# A nanobody against a MarR family protein from Micrococcales

Target sequence: MSNREEHLLSVLRVAAEAQSQLESALRPLDLTVDGWRVLMTIRAAPGASMAEVIEALVIPASSATRVVDGLVDLGAVFRTPAPEDRRRVTLRLSAEGVRRLRRAQDVIRAIEPRDLGSPLPD

Starting nanobody sequence: EVQLVESGGGLVQTGGSLRLSCTASGSISRFINMGWYRQVPGTQYELVAGINSGGFTDYEDSVKGRFTISRDNAKNTLYLQMNSLKPEDTGMYYCAGIEMGSPEMSWGQGTQVTVSS

The two are predicted to dock like this:
Amino acid sequence: MSNREEHLLSVLRVAAEAQSQLESALRPLDLTVDGWRVLMTIRAAPGASMAEVIEALVIPASSATRVVDGLVDLGAVFRTPAPEDRRRVTLRLSAEGVRRLRRAQDVIRAIEPRDLGSPLPD
Amino acid sequence: EVQLVESGGGLVQTGGSLRLSCTASGSISRFINMGWYRQVPGTQYELVAGINSGGFTDYEDSVKGRFTISRDNAKNTLYLQMNSLKPEDTGMYYCAGIEMGSPEMSWGQGTQVTVSS
Repeated sequence: MSNREEHLLSVLRVAAEAQSQLESALRPLDLTVDGWRVLMTIRAAPGASMAEVIEALVIPASSATRVVDGLVDLGAVFRTPAPEDRRRVTLRLSAEGVRRLRRAQDVIRAIEPRDLGSPLPD
Repeated sequence: EVQLVESGGGLVQTGGSLRLSCTASGSISRFINMGWYRQVPGTQYELVAGINSGGFTDYEDSVKGRFTISRDNAKNTLYLQMNSLKPEDTGMYYCAGIEMGSPEMSWGQGTQVTVSS
């Protein structure tokens, strides 16, 4: 196994460990990792469209729709008409969404970098 | 396709109350998000109040404490109770909602609310 192959396997391990830690930290908040990523995207660009969310997160369109619908069901996101075309849908954070995002930031900030995946050996 | 029909608009004095109703031709429980939107001619649509399938609500700042959104799944009806009305609340009020997985919102025809001084 080459040093490049060992490095790439280590990167994949670290990413999987980070994903697992994020999932555990966000679960009590009823948030998935992708849900949190969508909330962050909407906060950064209020009135973002589905197309803009998909582009920003680089996720499949069907996955984005499912994640957004879940956030709407939680009360964190509302779908509103685009200013220029009421048939087009844009996304905004609700007051509940803002509260959930603040709580998410607190739990994520508490995760030590070492706990997001430690390469072996050090 | 679910059709939405608004009613309850009209002319009212400042400080008065109106209750808007929105009846669906199908089950409103299929909507993951419903809301009331208003438009003054020549302006963009403004969210007044929203409610999701979980019962969480959100309100535009200028209507908080004066307006209440609610839904009654058994009657297939979405409501907007509007109290302490102001001339600034004048506009065409629309019921709208989106079903799970749908790319588009469903809209009613609108009901006019006019608040006189």

## The site

The site ran from a target helix bearing D69, V72 and D73, across strand residues F78 to P81, V89 and R92, to a loop holding P83 and R86. The binder's CDRs met the helix and strands, while its framework lay against P81 and that loop. Numbering is sequential along each chain and follows no antibody scheme.

All structures and binding outcomes here were predicted, and none was measured. Each variant was built on, and compared with, the best design to that point, called the incumbent.

## The binder's contacts with R92 and R79

With D to W at position 58 and G to R at position 101, the binder was predicted to bind more loosely. In CDR2, D58 had packed against target F78 and formed a salt bridge with target R92, which tryptophan cannot do. In CDR3, the G101 backbone had hydrogen-bonded to target D69. The variant had no reliable pose, and neither edit could be singled out.

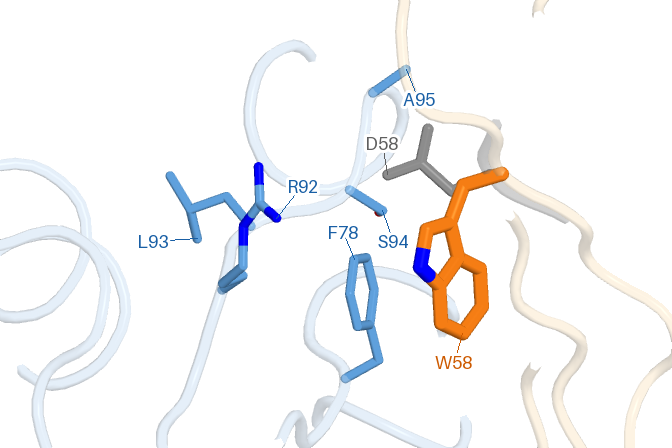
D to W at position 58 beside target F78, R92 and S94, with the old side chain gray, the new one orange and target residues blue. The close-ups each come from a single predicted structure, whose polar contacts are dashed; some don't hold up in repeat predictions, and the text doesn't count them.

The modelled interaction of the variant with I to E at position 98 lost a great deal of strength against the incumbent. This CDR3 isoleucine had rested on target R79. An acid might seem a natural partner for arginine, but no dependable pose emerged, suggesting that a nonpolar surface mattered more here than opposite charge.

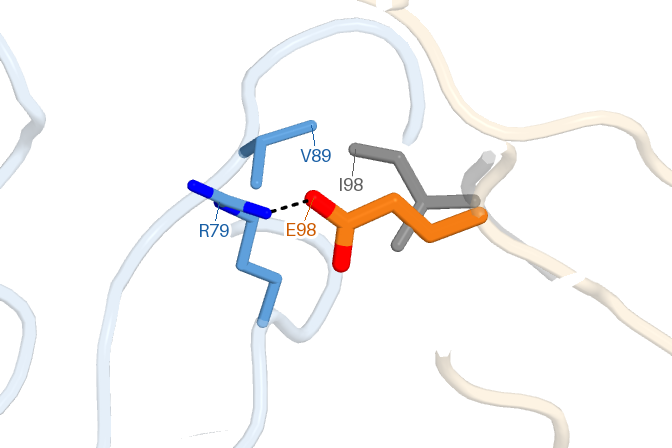
I to E at position 98, with target R79 and V89.

There was reason to expect that I to D at position 98, with G to R at position 101, made binding much weaker. The replaced residues had touched target R79 and D69 respectively, and again the binder could not be placed with confidence. Both new charges were opposite to those of the old partners, so simple charge matching looked a poor guide.

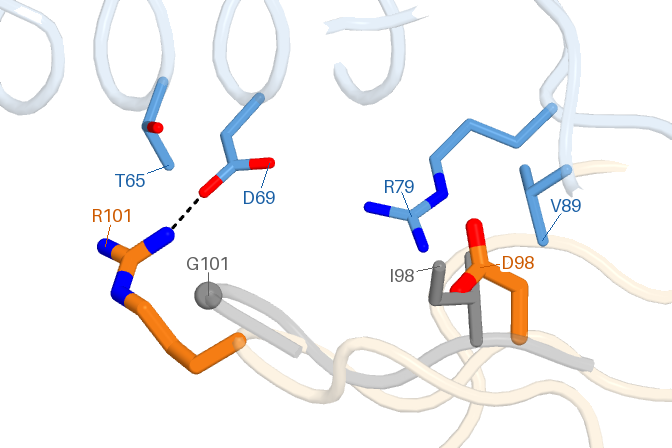
I to D at position 98 and G to R at position 101, with target T65, D69, R79 and V89.

## CDR2 beside V72 and F78

Carrying T to V at position 57, the binder was predicted to roughly match the incumbent. Both side chains only grazed target F78, so exchanging a hydroxyl for a methyl probably had little to act on. The edit was not kept.

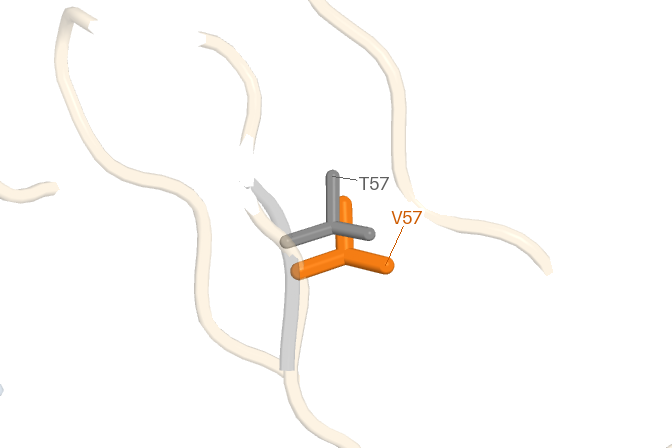
T to V at position 57, with no target residue near enough to draw.

With N to T at position 52, the binder was predicted to bind more tightly, and this variant became the incumbent. The asparagine had packed on target V72 and hydrogen-bonded to its backbone. Threonine gave up that bond but packed on both V72 and F78, plausibly a useful trade in this setting. Binder F56 also reached target D73, while binder M100 left target D69.

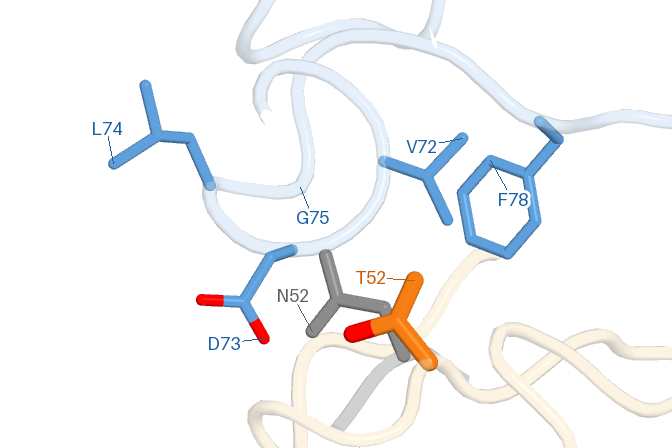
N to T at position 52, with target V72, D73, G75 and F78.

The modelled interaction of the variant with G to Y at position 50 and I to L at position 98 fell far below the incumbent's. Binder G50 had only skimmed target F78, and I98 had packed on target R79. No convincing pose remained. A ring in place of glycine may have crowded the interface, but the edits were not separated.

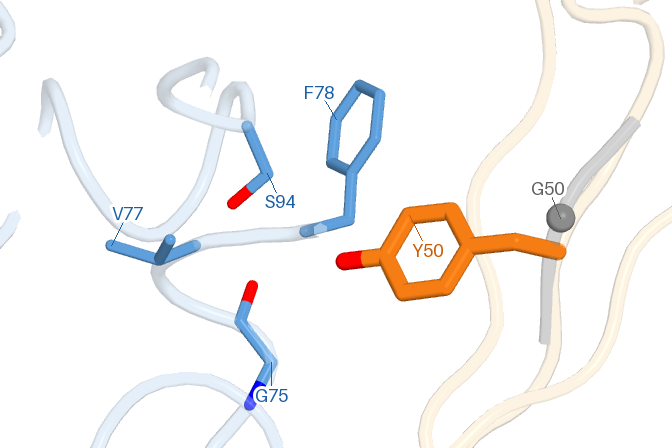
G to Y at position 50, with target G75, V77, F78 and S94.

## CDR3 along the target's strands

There was reason to expect that P to N at position 103, with M to F at position 105, made binding stronger. Methionine had covered target T80, P81 and V89, and phenylalanine added R79, as a broad, flat ring could. N103 touched the target only lightly, but extended the proline's reach to M50 and T65. Binder S53 lost its hydrogen bond to target D73. Both edits were carried forward and shared the credit.

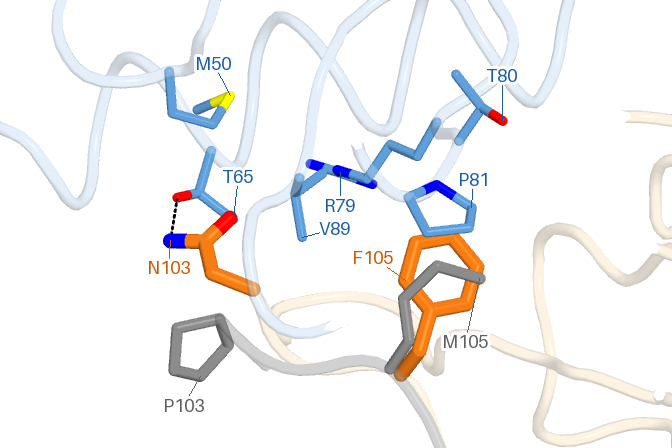
M to F at position 105 and P to N at position 103, with target M50, T65, R79, T80, P81 and V89.

Carrying I to L at position 98 alone, the binder was predicted to underperform the incumbent. Leucine still packed on target R79 and added V89, and binder residues 104 and 105 picked up target R87. However, binder I32 lost target V72, and framework residues Q44 and Y45 lost contacts with target E84 and P83. Isoleucine's particular branching may have helped seat the whole binder.

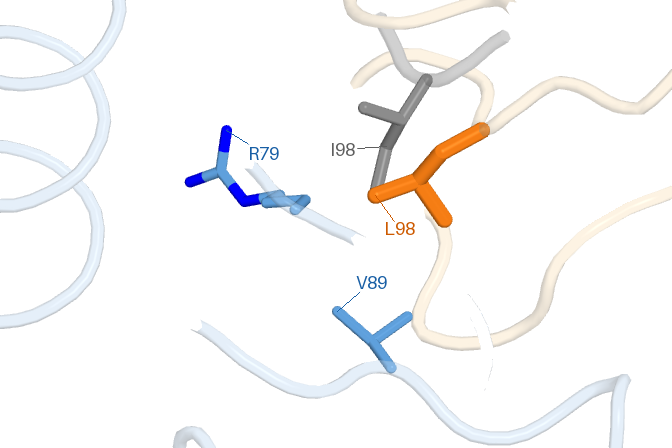
I to L at position 98, with target R79 and V89.

With I to A at position 51, Y to W at position 59 and G to S at position 101, the binder was predicted to bind more loosely. Positions 51 and 59 remained marginal to target F78 and R92. Serine kept the backbone hydrogen bond to target D69 and added a side-chain bond to it. These contacts did not explain the decline.

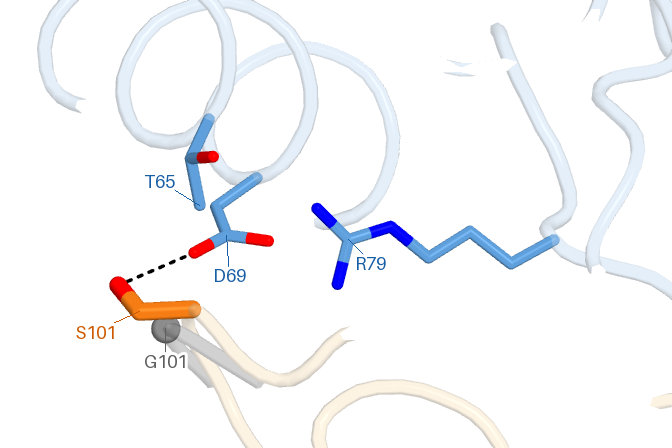
G to S at position 101, with target T65, D69 and R79.

## The CDRs around the helix end and strands

The modelled interaction of the variant with T to D at position 52 lost much of the incumbent's strength. Threonine's packing on target V72 and F78 dwindled to glancing contact, and binder M100 and G101 both lost target D69. A carboxylate probably suited neither these nonpolar neighbours nor the nearby acid, target D73.

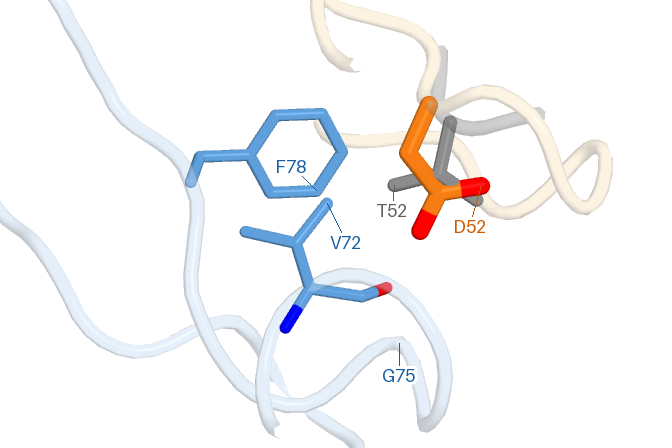
T to D at position 52, with target V72, G75 and F78.

There was reason to expect that N to Q at position 33, F to I at position 56 and M to A at position 100 together made binding stronger. In CDR1, the longer Q33 kept the hydrogen bond to the target R79 backbone and shifted its packing from V72 to F78 and R79. I56 retained target G75 but released L74, and A100 scarcely reached target D69. Binder Y37 gained a bond to the R79 backbone, while binder Y45 lost one to target R86. Smaller side chains may have let the binder settle onto the strand, though no edit was isolated. All three entered the incumbent.

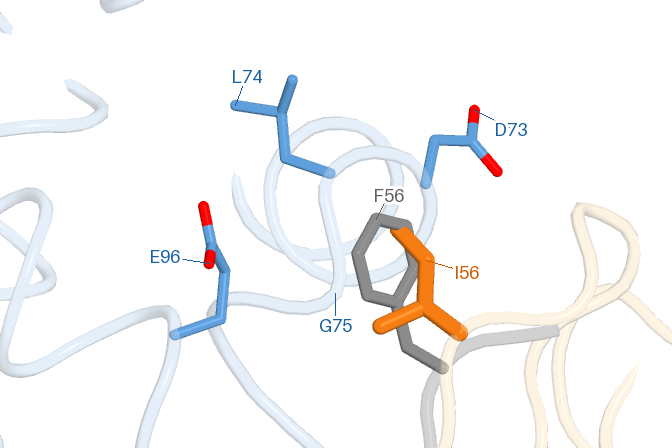
F to I at position 56, with target D73, L74, G75 and E96.

Carrying Y to N at position 59, G to S at position 101 and F to S at position 105, the binder was predicted to underperform the incumbent badly. Position 59 had no lasting contact either way, and S101 again added a bond to target D69. S105 abandoned the ring's whole patch on target R79, T80, P81 and V89, and binder N103 lost its packing on target M50 and its hydrogen bonds to T65 and R79. Removing the ring was the likeliest cause, though not a proven one.

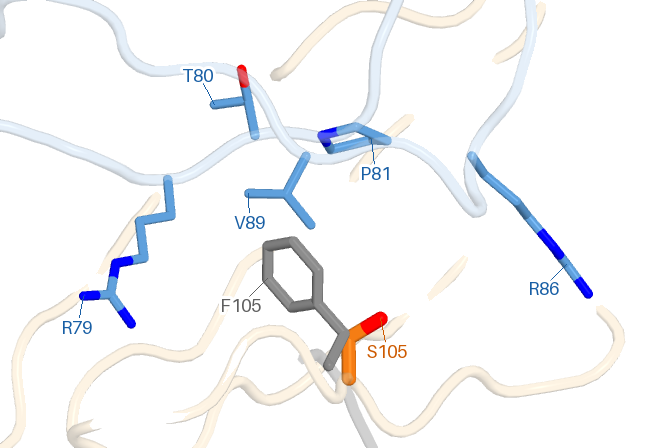
F to S at position 105, with target R79, T80, P81 and V89.

With T to N at position 52, the binder was predicted to bind more tightly, and the restored asparagine was carried forward. It gave up threonine's packing on target F78, kept V72, and hydrogen-bonded to the backbones of both V72 and D73. Binder L47 also regained target R92. The preference at position 52 had reversed, perhaps because binder Q33 now covered F78 and the amide could now reach D73.

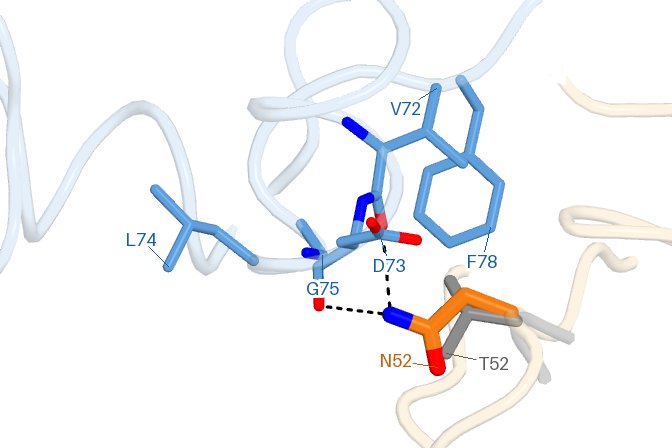
T to N at position 52, with target V72, D73, G75 and F78.

The modelled interaction of the variant with N to H at position 52 and F to K at position 105 lost a great deal of strength. Histidine preserved the bonds to the target backbone but packed on G75 instead of V72. Lysine bonded to the target R79 backbone but packed only on T80, and binder N103 lost its bonds to target T65 and R79. A positive charge may have been unwelcome beside arginine, although histidine could also have contributed.

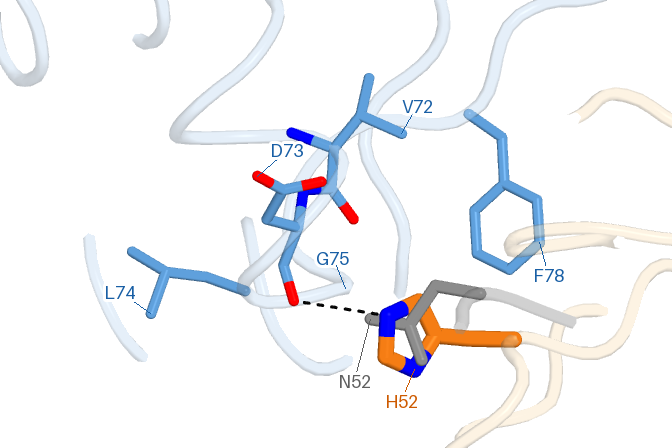
N to H at position 52, with target V72, D73, G75 and F78.

## CDR3 and its neighbours

There was reason to expect that E to S at position 104 made binding neither stronger nor weaker. The glutamate had no persistent partner and serine only brushed target V89, so the position seemed peripheral. The incumbent stayed.

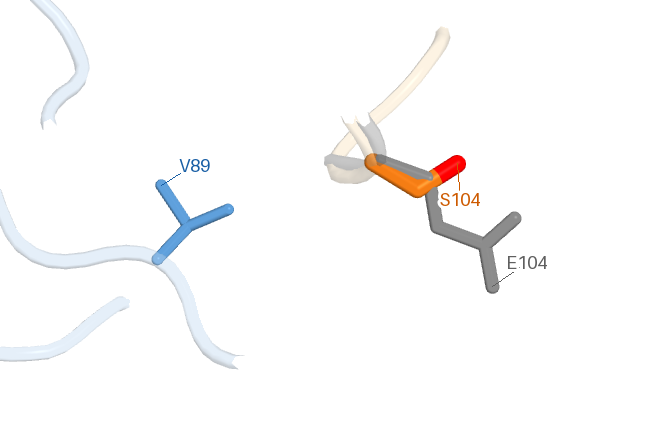
E to S at position 104, with target V89.

Carrying G to F at position 50 and G to N at position 101, the binder was predicted to underperform the incumbent. N101 kept the backbone bond to target D69. F50 packed on target F78, where glycine had hardly reached, but binder D58 lost F78, N52 lost target V72, and L47 moved from target R92 to F78. The ring may have displaced useful contacts in making its own.

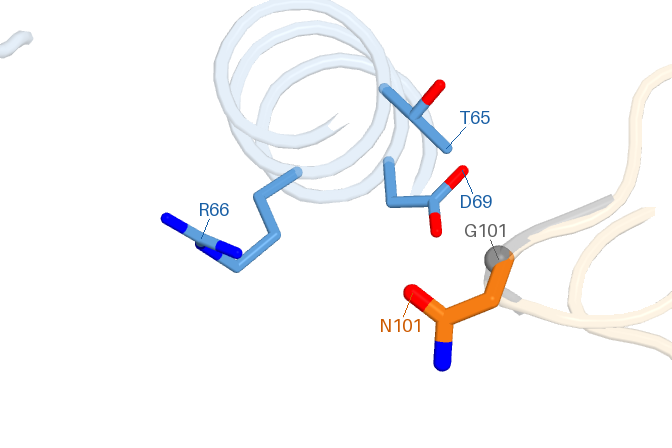
G to N at position 101, with target T65, R66 and D69.

With I to W at position 32, A to Y at position 100 and F to M at position 105, the binder was predicted to bind far more loosely. W32 still packed on target D69 and V72, Y100 found no stable partner, and M105 held only P81 of the ring's patch. Binder G101 and N103 lost their bonds to target D69 and T65. Added bulk near the helix and reduced cover on the strands could both have contributed.

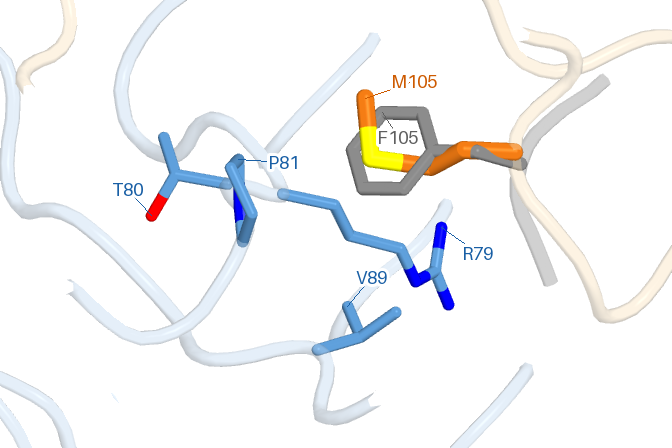
F to M at position 105, with target R79, T80, P81 and V89.

The modelled interaction of the variant with S to K at position 102 kept about the incumbent's strength. Either residue made only fleeting contact with target T65 and R79, so the lysine probably stayed exposed to solvent. Binder D58 lost a hydrogen bond to the target A95 backbone, and the edit was not kept.

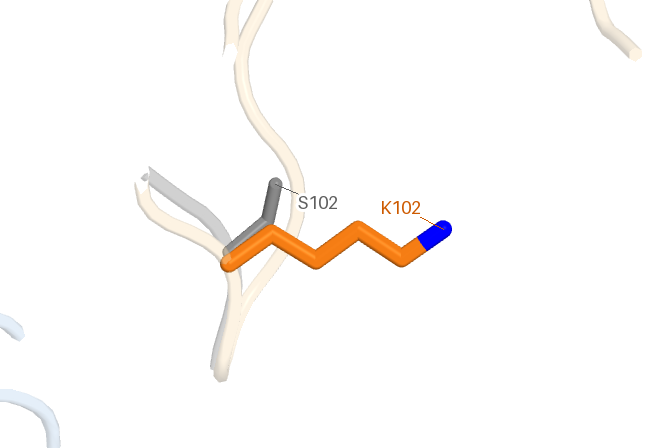
S to K at position 102, with no target residue near enough to draw.

## The whole interface

The best design overall was the variant that restored N52. It differed from the start by Q33, I56, A100, N103 and F105, had a confidently modelled interface, and was predicted to bind far more strongly than the starting nanobody.

Final nanobody sequence: EVQLVESGGGLVQTGGSLRLSCTASGSISRFIQMGWYRQVPGTQYELVAGINSGGITDYEDSVKGRFTISRDNAKNTLYLQMNSLKPEDTGMYYCAGIEAGSNEFSWGQGTQVTVSS

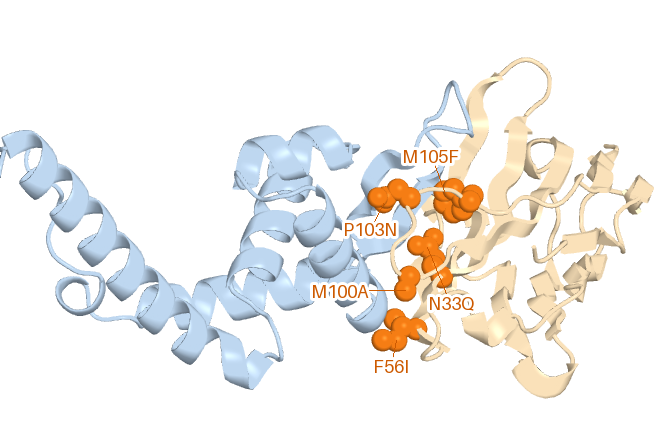
The final complex, with the target pale blue, the binder pale orange and side chains that differ from the start as orange spheres.

## What this target wants

The predictions favored broad packing across the target's strands. Binder F105 supplied an aromatic ring over R79, T80, P81 and V89, with N103 bonding to target T65 and R79. Position 98 did best as isoleucine against R79, and Q33 combined packing on F78 with a bond to the R79 backbone. Binder D58 and E60 formed salt bridges with target R92, while framework Y37, Y45 and W107 covered the region around target P81 and R86.

At the helix, the predictions favored a small, neutral polar residue at position 52, with the choice of asparagine or threonine depending on its neighbours. The favored design also had binder I32 on target D69 and V72, and compact I56 and A100. Positions 57, 102 and 104 tolerated the edits tried.

The clearest things to avoid were acids at positions 52 and 98, and even leucine at 98. Every variant that replaced G50, G101 or F105 was also predicted to bind more weakly, although each carried other edits, so the case for keeping those residues was less direct.